The starting design is an antibody Fv modelled against the biofilm growth-associated repressor from Pseudomonadota. Every structure here is computed, and every effect on binding is a prediction drawn from the modelled interface rather than a measurement.

Target sequence: MTVRVDTDIQDAMKQAALGASEILRGLSNADRLLLMCQLSQGEANVAQLEAAVGIHQPTLSQQLGVLRRLKLVETRRTGKTDFLSH

Starting design: VH: QVQLVQSGAEVKKPGSSVKVSCKASGGDFKYFDYSWVRQAPGQGLEWMGGIILVDNYANYAQKFQGRVTITADESTSTAYMELSSLRSEDTAVYYCAREYLEKEGDYFIYADAFGIWGQGTTVTVSS VL: QSALTQPASVSASPGQSITISCTGTSSDIGRYNDVSWYQQHPGKAPKLLIFDVSRRPSGVSHRFSGSKSGNTASLTISGLQAEDEADYYCSSYARINTDVFGTGTKVTVL

Co-folded model of the target and the binder:
């Protein structure tokens, strides 16, 4: 007697697990956790984030880039200034 | 001022491997992400994978998982893509590309876009 | 993984405007604003024209504009010129750590 697993459901679960693993990897960094905590307080531009959390360039931009690629941070532009939000 | 210069054309037999280099000039190599995109003759663009240098972390399109390896050497400002178990369908032009960045005062805002492209490397796989 | 859908070709006369569509899903196009457009002349590498749906890199002509509605992004080329004859690709960074290109559109200037 052979027990079979629905391969379509199993494939969907694997893709969800890979996505979750990527998010957890991105959050396993102290600087990125501080940025997420700060952005939970509200929208900020890059200069406001630097002042609030004390993370300086180029590290600040690098960490924000990782968070943006993970869809954990969004940007919107007002005039010539980009604002970041959770 | 930033240029991406790729290694020269390659002719390969099925079952072999190819390693294409992409040398960045103009500084700050380690602060950017790099991707590899290929284009078969008469076909569209196909993303293969990329590397996040700040984390030294490579990610691959599912189609190429297990056959492609993307690496970087910070001391030479060079990214590499190695494709193994070559087939005739792998005949294509292979591009490296660097993420686009926009400057805001003293800060950089990275976009999810390819702003700088290499000249392309033609890889021909024939028996 | 599916490519974003573009028309195979579009043509118009010099001075006219054209619009190229790029259709995906809510997870590709609709939910996020990570849509880019590239121009590629024969034998050349692609060139970035538009990022973040509608933003133009420095040095790109104002004749190129981008927009999005629902699951469809659009590139508009106004004042069509002979050098605009090329292939055009959209892209989306909608899945975590995965980029997807459109099928490509050949623009012909009549």
């Amino acid at each position: 007697m052979t027990v079979r697993v629905d391969t379509d459901i199993q494939d969907a679960m694997k893709q969800a697990a890979l996505g979750a693993s990527e998010i957890l990897r991105g959050l396993s960094n102290a600087d990125r956790l501080l940025l997420m905590c700060q952005l939970s307080q509200g929208e900020a531009n890059v200069a406001q984030l630097e002042a609030a959390v004390g993370i300086h360039q180029p590290t600040l931009s690098q960490q924000l880039g990782v968070l943006r690629r993970l869809k954990l941070v969004e940007t919107r532009r007002t005039g010539k200034t980009d604002f970041l939000s959770h | 001022q930033v240029q991406l210069v790729q290694s020269g054309a390659e002719v390969k037999k099925p079952g072999s491997s190819v390693k294409v280099s992409c040398k960045a000039s103009g500084g700050d190599f380690k602060y950017f992400d790099y991707s590899w995109v290929r284009q078969a003759p008469g076909q569209g663009l196909e993303w293969m994978g990329g590397i996040i240098l700040v984390d030294n972390y490579a990610n691959y399109a599912q189609k190429f998982q297990g056959r492609v390896t993307i690496t970087a050497d910070e001391s030479t400002s060079t990214a590499y893509m190695e494709l193994s178990s070559l087939r005739s369908e792998d005949t294509a032009v292979y591009y490296c590309a660097r993420e686009y960045l926009e400057k805001e005062g003293d800060y950089f805002i990275y976009a999810d876009a390819f702003g700088i492209w290499g000249q392309g490397t033609t890889v021909t796989v024939s028996s | 993984q599916s490519a974003l859908t573009q028309p195979a070709s579009v043509s118009a006369s010099p001075g006219q405007s054209i619009t190229i569509s790029c259709t995906g899903t809510s997870s590709d196009i609709g939910r996020y604003n990570d849509v880019s457009w590239y121009q590629q002349h024969p034998g050349k590498a692609p060139k970035l024209l538009i990022f973040d749906v509608s933003r133009r890199p420095s040095g790109v002509s104002h004749r190129f504009s981008g927009s999005k509605s629902g699951n469809t992004a659009s590139l508009t080329i106004s004042g069509l010129q002979a050098e605009d004859e090329a292939d055009y690709y959209c892209s989306s960074y909608a899945r975590i750590n995965t980029d997807v290109f459109g099928t490509g559109t050949k623009v012909t200037v009549l």

Binder residues carry H: for the heavy chain or L: for the light chain, and target residues have no prefix. Numbering runs sequentially along each chain rather than following an antibody scheme.

The Fv sits on a surface rich in positive charge. H:Asp33 and L:Asp99 form salt bridges with Arg69, L:Asp34 with Arg68 and Lys71, L:Asp52 with Arg68, and H:Asp55 with Arg25 and Arg32. The aromatic residues of CDR-H3 lie against Val46, Ala47 and Ser61, while H:Tyr31 rests on Pro58 and Gln62.

The first variant changes H:Glu104 to Lys and L:Asp52 to Tyr, and is predicted to perform on a par with the starting design. The lysine brings positive charge near Arg77, and the tyrosine replaces a salt bridge to Arg68 with packing. Both look electrostatically unfavorable, so the contacts do not explain the tie. The start remains the current lead, which only a better variant replaces.

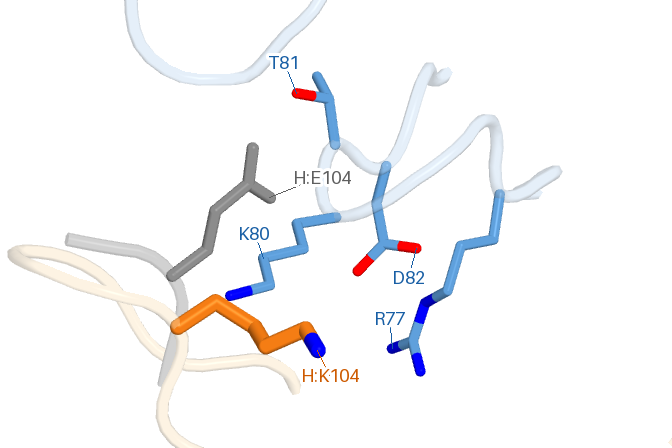
H:Glu104 to Lys beside Arg77, Lys80, Thr81 and Asp82, with the old side chain gray, the new one orange and target residues blue. Here and below, any dashes link polar atoms that lie close in one sampled model; the text counts only contacts that most of the models share.

Mutating L:Arg55 to His and L:Asn97 to Asp probably makes no difference to modelled binding. Histidine rests on Arg77 without the old like-charge pairing, but aspartate turns a hydrogen bond with Glu22 into a meeting of two acids. One repulsion may simply replace another.

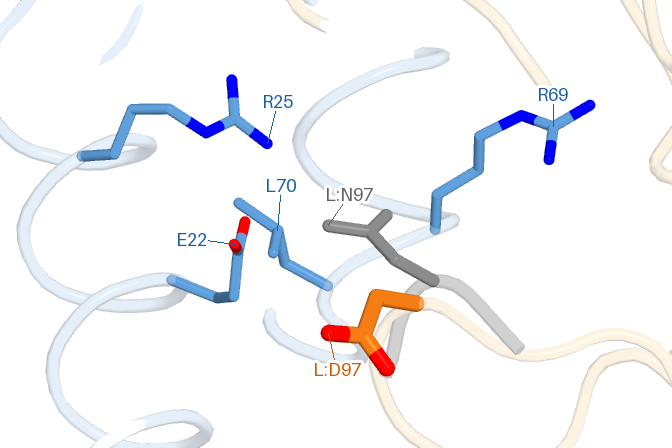
L:Asn97 to Asp, with Glu22, Arg25, Arg69 and Leu70.

Given H:Ile52 to Phe and H:Asp112 to Glu, predicted binding stays level. Both larger side chains reach Arg69, where their predecessors only graze the target. Meanwhile H:Asp55 trades its salt bridge with Arg25 for one with Arg69, so the contacts are rearranged without evident profit.

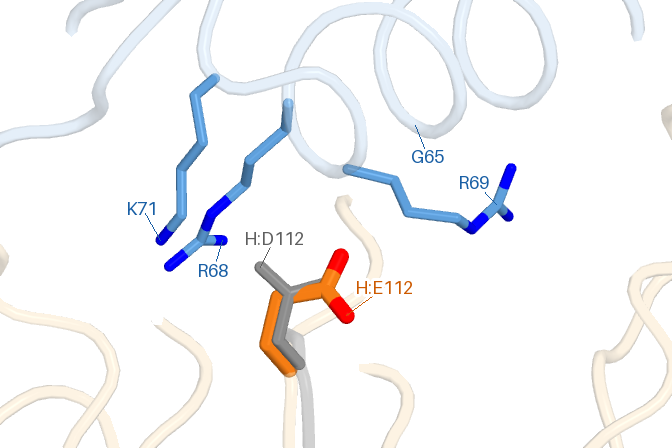
H:Asp112 to Glu, with Gly65, Arg68, Arg69 and Lys71.

The variant with H:Asp55 to Arg and H:Ile109 to Phe is classed as strongly affinity-reducing in the prediction. No reliable binding arrangement emerges, so only the old contacts can guide us. H:Asp55 pairs with Arg25 and Arg32, which would plausibly repel an arginine. The phenylalanine, replacing a residue that touches Asp82, may also contribute.

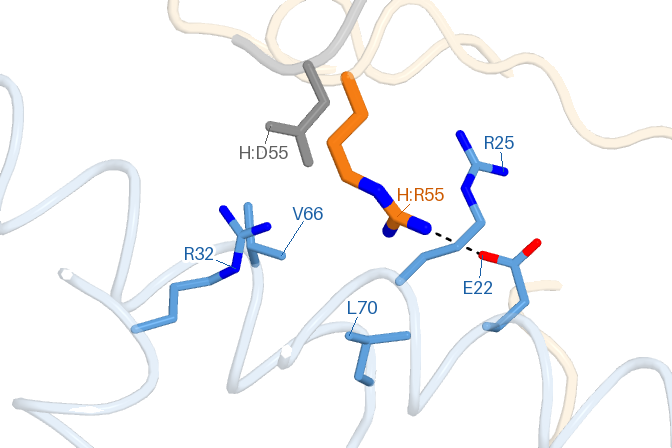
H:Asp55 to Arg, with Glu22, Arg25 and Arg32.

Against the target, the form with H:Ile52 to Leu and H:Ile109 to Tyr is predicted to perform better than the current lead. The leucine finds no lasting contact. The tyrosine leaves Asp82 to lie against Arg68 and hydrogen-bond with it, and its CDR-H3 neighbors gain contacts with Gln57, Pro58 and Ser61. A ring with a hydroxyl suits arginine's flat, polar head, though neither mutation is tested alone. Both are carried forward.

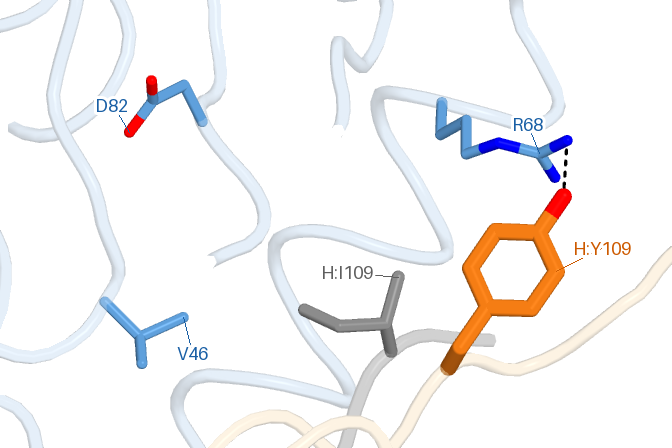
H:Ile109 to Tyr, with Val46, Arg68 and Asp82.

Changing H:Tyr31 to Arg and L:Ile96 to Leu is expected to impair binding. Arginine still meets Pro58 and Gln62, but H:Lys30 and H:Val54 lose their contacts with Gln62. The leucine shifts from Glu22 to Gln15 and Leu18. A flexible, charged chain may cover the proline less well than a ring does, although either mutation could be responsible.

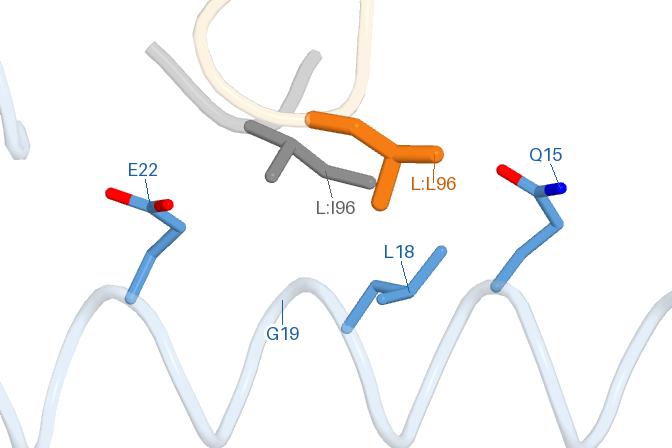
L:Ile96 to Leu, with Gln15, Leu18, Gly19 and Glu22.

With H:Tyr107 to Ile and L:Asn97 to Tyr, predicted binding drops sharply, and the complex cannot be placed with confidence. In the current lead, H:Tyr107 spans Val46, Ser61, Thr81 and Phe83, while L:Asn97 only brushes Glu22, Arg69 and Leu70. Lost packing at one site and crowding at the other are both possible causes.

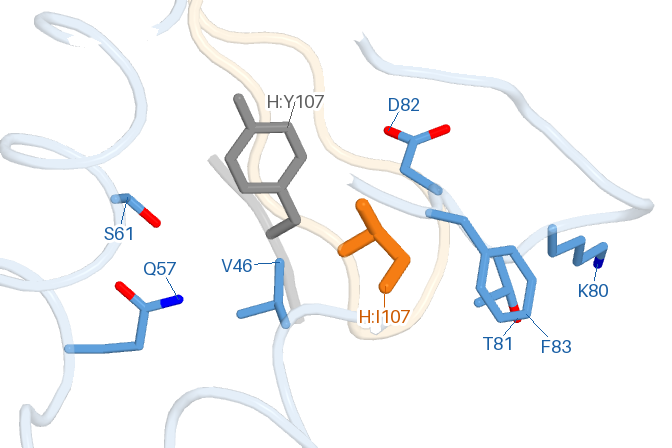
H:Tyr107 to Ile, with Val46, Ser61, Thr81 and Phe83.

The pairing of H:Tyr31 to Arg with H:Asp55 to Glu is computed to be affinity-reducing. Glutamate preserves the salt bridge to Arg32, but the new arginine loses Pro58 and hardly reaches Gln62. H:Lys30 again loses its backbone hydrogen bond to Gln62. Two setbacks sharing a mutation suggest that H:Tyr31 matters, without proving it.

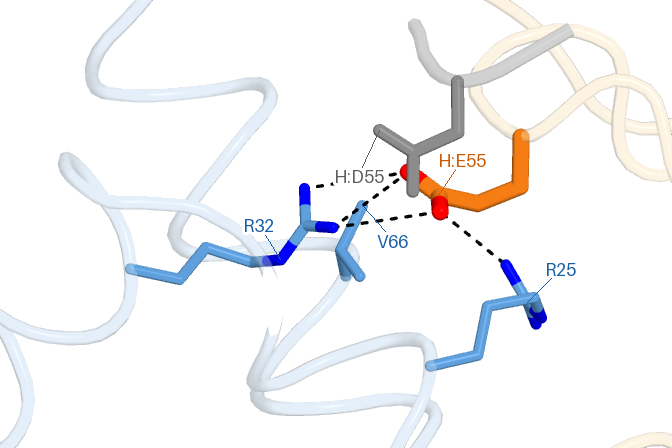
H:Asp55 to Glu, with Arg25, Arg32 and Val66.

The form carrying H:Tyr110 to Phe and L:Ile96 to Val is predicted to perform worse than the current lead. Phenylalanine keeps Ser61 and Gln62 and adds a backbone hydrogen bond to Arg68, while valine touches Leu18 and Gly19 as well as Glu22. These local contacts do not explain the decline. A possible clue lies elsewhere, as L:Tyr93 loses its hydrogen bond to the Arg69 backbone.

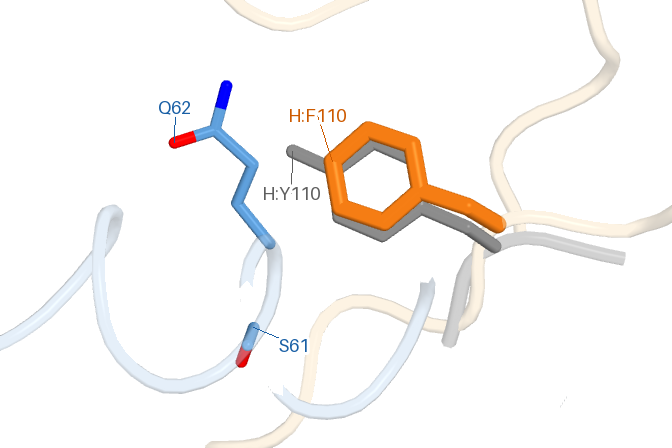
H:Tyr110 to Phe, with Ser61 and Gln62.

Mutating H:Asn59 to Arg and L:Ala94 to Pro probably improves modelled binding. The direct contacts offer little reason: the arginine exchanges a faint touch on Glu22 for a place near the like-charged Arg69, and the proline only skims Lys71. Proline may stiffen CDR-L3. Elsewhere, H:Leu52 now meets Val66, and CDR-H3 gains backbone hydrogen bonds with Arg77 and Lys80 while losing a salt bridge to Arg77. Both mutations join the current lead.

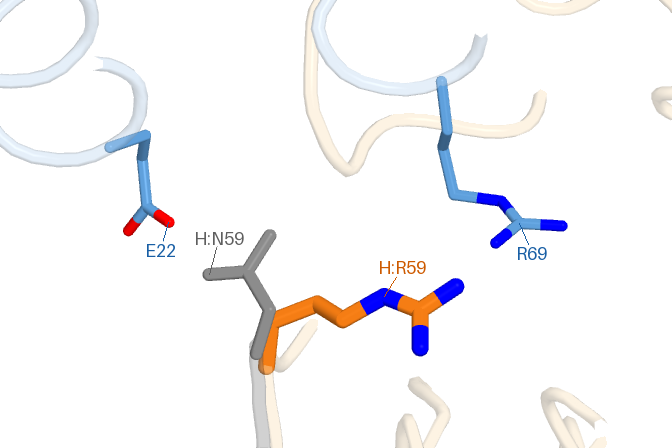
H:Asn59 to Arg, with Glu22 and Arg69.

Given H:Glu99 to Ala and L:Arg55 to Trp, computed binding holds steady. Alanine gives up a salt bridge to Arg69, while tryptophan keeps the packing against Arg77 without the repulsion. The Fv shifts, and H:Glu102 and H:Glu104 both pair with Arg77, which may offset the loss.

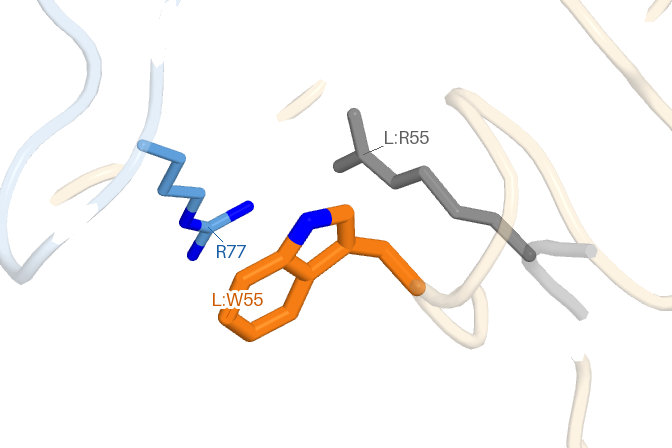
L:Arg55 to Trp, with Arg77.

The variant with L:Tyr32 to Phe and L:Tyr93 to Ser is predicted to be affinity-neutral. Phenylalanine still lies along Lys71. Serine retains the backbone hydrogen bond to Lys71 but loses the ring's packing and the hydrogen bond to the Arg69 backbone. H:Asp112 gains contact with Arg69, perhaps compensating in this setting.

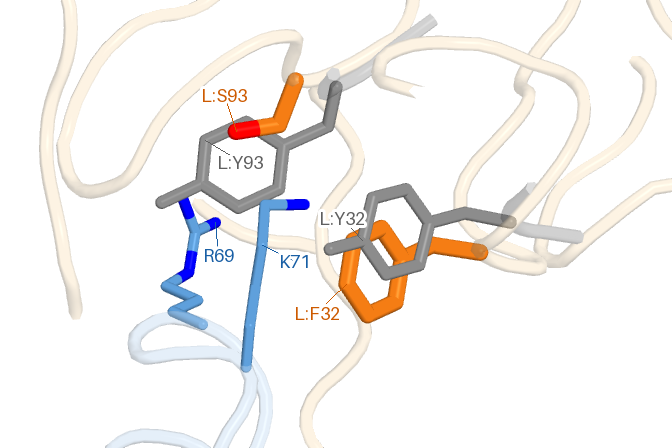
L:Tyr93 to Ser and L:Tyr32 to Phe, with Arg69 and Lys71.

Against the target, the form with H:Glu99 to Tyr and H:Gly105 to Tyr is expected to fare worse than the current lead. The first tyrosine swaps a salt bridge to Arg69 for packing, the second scarcely reaches Lys80, and the backbone hydrogen bonds with Arg77 and Lys80 disappear. The earlier alanine variant loses the same bonds without penalty, so the difference may lie in added bulk, lost glycine flexibility or the lack of new salt bridges.

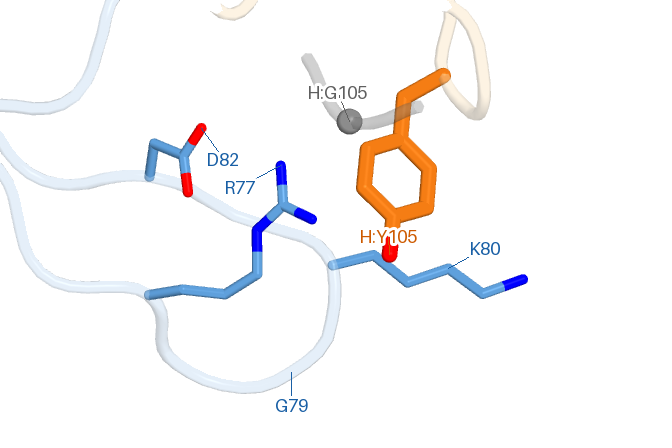
H:Gly105 to Tyr, with Arg77, Gly79, Lys80 and Asp82.

Changing H:Ala111 to Gln and L:Asp99 to Trp is predicted to improve binding. In the current lead, the alanine makes only glancing contact and the aspartate no longer has a steady partner. Glutamine hydrogen-bonds to Arg68 and, through its backbone, to Arg69, while tryptophan settles against Arg69. H:Glu102 and H:Glu104 also gain salt bridges to Arg77. Engaging the arginines from two underused positions plausibly explains the gain, and both mutations are kept.

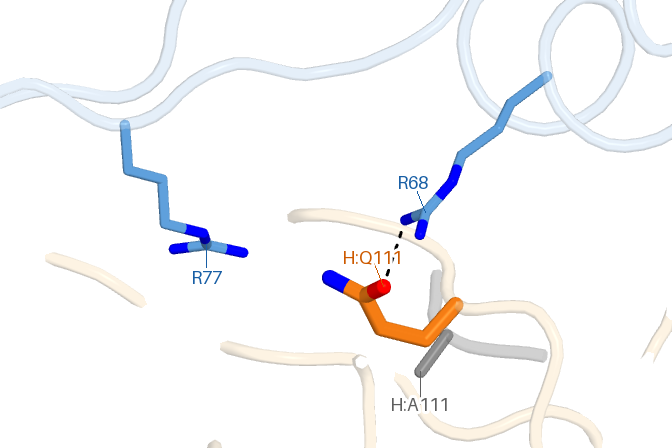
H:Ala111 to Gln, with Arg68 and Arg77.

With L:Tyr93 to Ala and L:Asn97 to Ser, modelled binding falls steeply. Serine gains a hydrogen bond to Glu22, but alanine loses the packing on Arg69 and Lys71 and the bond to the Arg69 backbone. H:Gln111 and H:Asp112 lose contacts with Arg69 too. Since replacing this tyrosine is tolerated in an earlier lead, it may matter more once L:Trp99 and H:Gln111 are present, or the second mutation may share the blame.

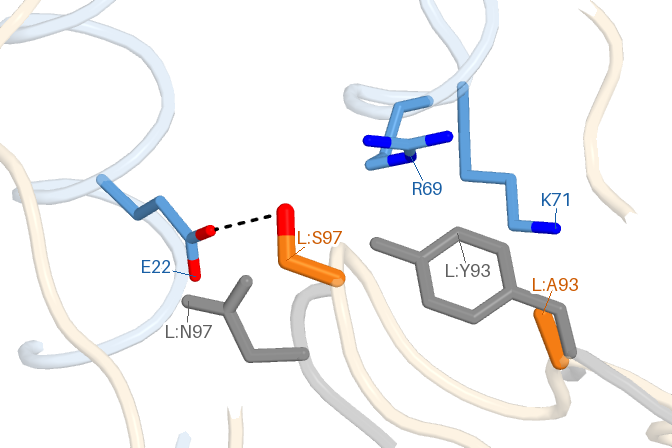
L:Tyr93 to Ala and L:Asn97 to Ser, with Glu22, Arg69 and Lys71.

The combination of H:Tyr109 to Gly and L:Asp34 to Tyr is computed to be affinity-reducing. H:Tyr109 by now covers Val46, Thr81 and Phe83, which glycine has no side chain to reach. The light-chain tyrosine touches Arg68 and Lys71 but cannot replace aspartate's salt bridges to them. Either loss could account for the result.

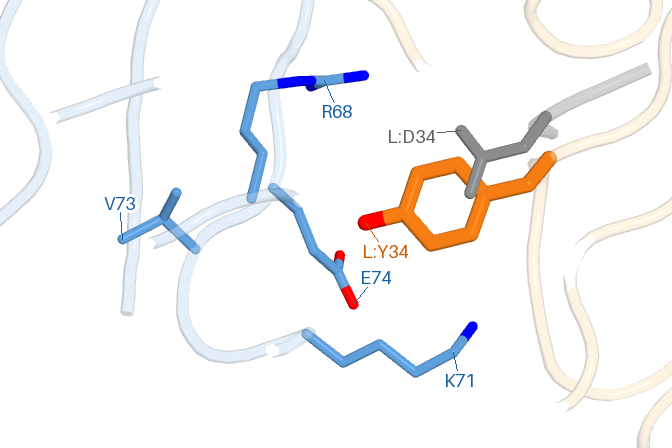
L:Asp34 to Tyr, with Arg68, Lys71, Val73 and Glu74.

The form bearing H:Val54 to Thr and L:Tyr93 to Phe is predicted to perform far worse than the current lead. Threonine loosens the contact with Gln62. Phenylalanine keeps the ring's packing but has no hydroxyl for the Arg69 backbone. H:Gln111 also loses its bond to Arg69, and H:Tyr109 leaves Thr81 and Phe83. The hydroxyl may support a wider network in this lead, though its effect is not isolated.

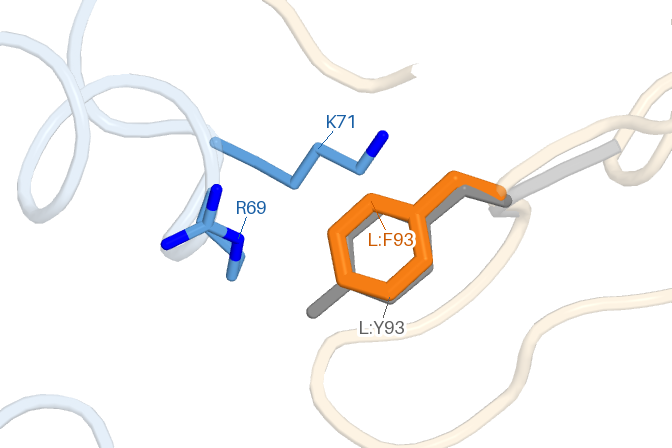
L:Tyr93 to Phe, with Arg69 and Lys71.

Mutating H:Tyr107 to Thr and L:Tyr32 to Gln probably leaves computed binding unchanged. Threonine keeps Val46 but loses Ala47, and glutamine leaves His86 and only grazes Lys71. Neither ring seems essential here, which cautions against blaming the earlier H:Tyr107 to Ile result on ring loss alone.

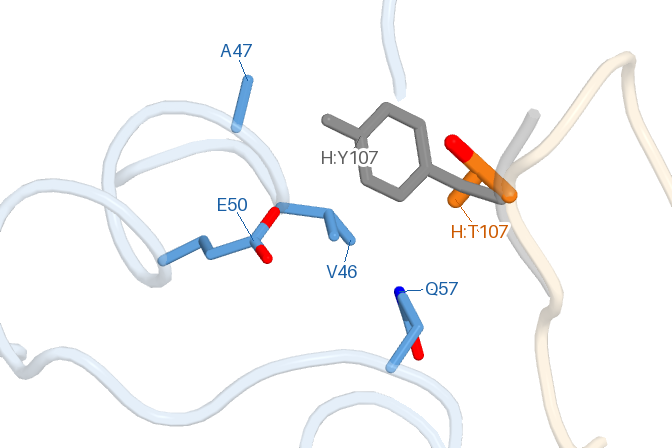
H:Tyr107 to Thr, with Val46, Ala47, Glu50 and Gln57.

The best design overall carries H:Ile52 to Leu, H:Asn59 to Arg, H:Ile109 to Tyr, H:Ala111 to Gln, L:Ala94 to Pro and L:Asp99 to Trp. It is predicted to bind far better than the start, with a confidently modelled interface.

Final design: VH: QVQLVQSGAEVKKPGSSVKVSCKASGGDFKYFDYSWVRQAPGQGLEWMGGILLVDNYARYAQKFQGRVTITADESTSTAYMELSSLRSEDTAVYYCAREYLEKEGDYFYYQDAFGIWGQGTTVTVSS VL: QSALTQPASVSASPGQSITISCTGTSSDIGRYNDVSWYQQHPGKAPKLLIFDVSRRPSGVSHRFSGSKSGNTASLTISGLQAEDEADYYCSSYPRINTWVFGTGTKVTVL

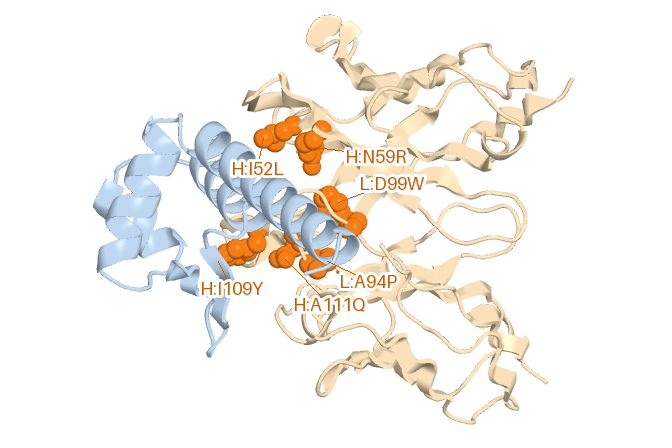
The final complex, with the target pale blue, the binder pale orange and side chains that differ from the start as orange spheres.

The predictions favor a binder that surrounds Arg68, Arg69 and Lys71 with acids, hydrogen-bonding groups and aromatic rings. H:Asp33, H:Glu99, H:Asp112, L:Asp34 and L:Asp52 supply the charge, H:Gln111 and L:Tyr93 supply hydrogen bonds, and L:Tyr93 and L:Trp99 supply the rings. Further out, the favored design sets H:Asp55 against Arg25 and Arg32, and H:Glu102 and H:Glu104 against Arg77. It covers the uncharged patches with tyrosines, H:Tyr31 on Pro58 and Gln62, H:Tyr109 on Val46 and Phe83, and H:Tyr110 on Ser61, and it keeps the branched hydrophobic residues H:Val54 and L:Ile96.

Because the mutations come in pairs, advice on single positions remains inference. The predictions argue against a positive charge in place of H:Asp55 or H:Tyr31, against bulky rings in place of L:Asp34, L:Asn97 or H:Gly105, and against trimming H:Tyr109 or L:Tyr93 in the finished interface. They leave the most room for change at L:Tyr32 and L:Arg55.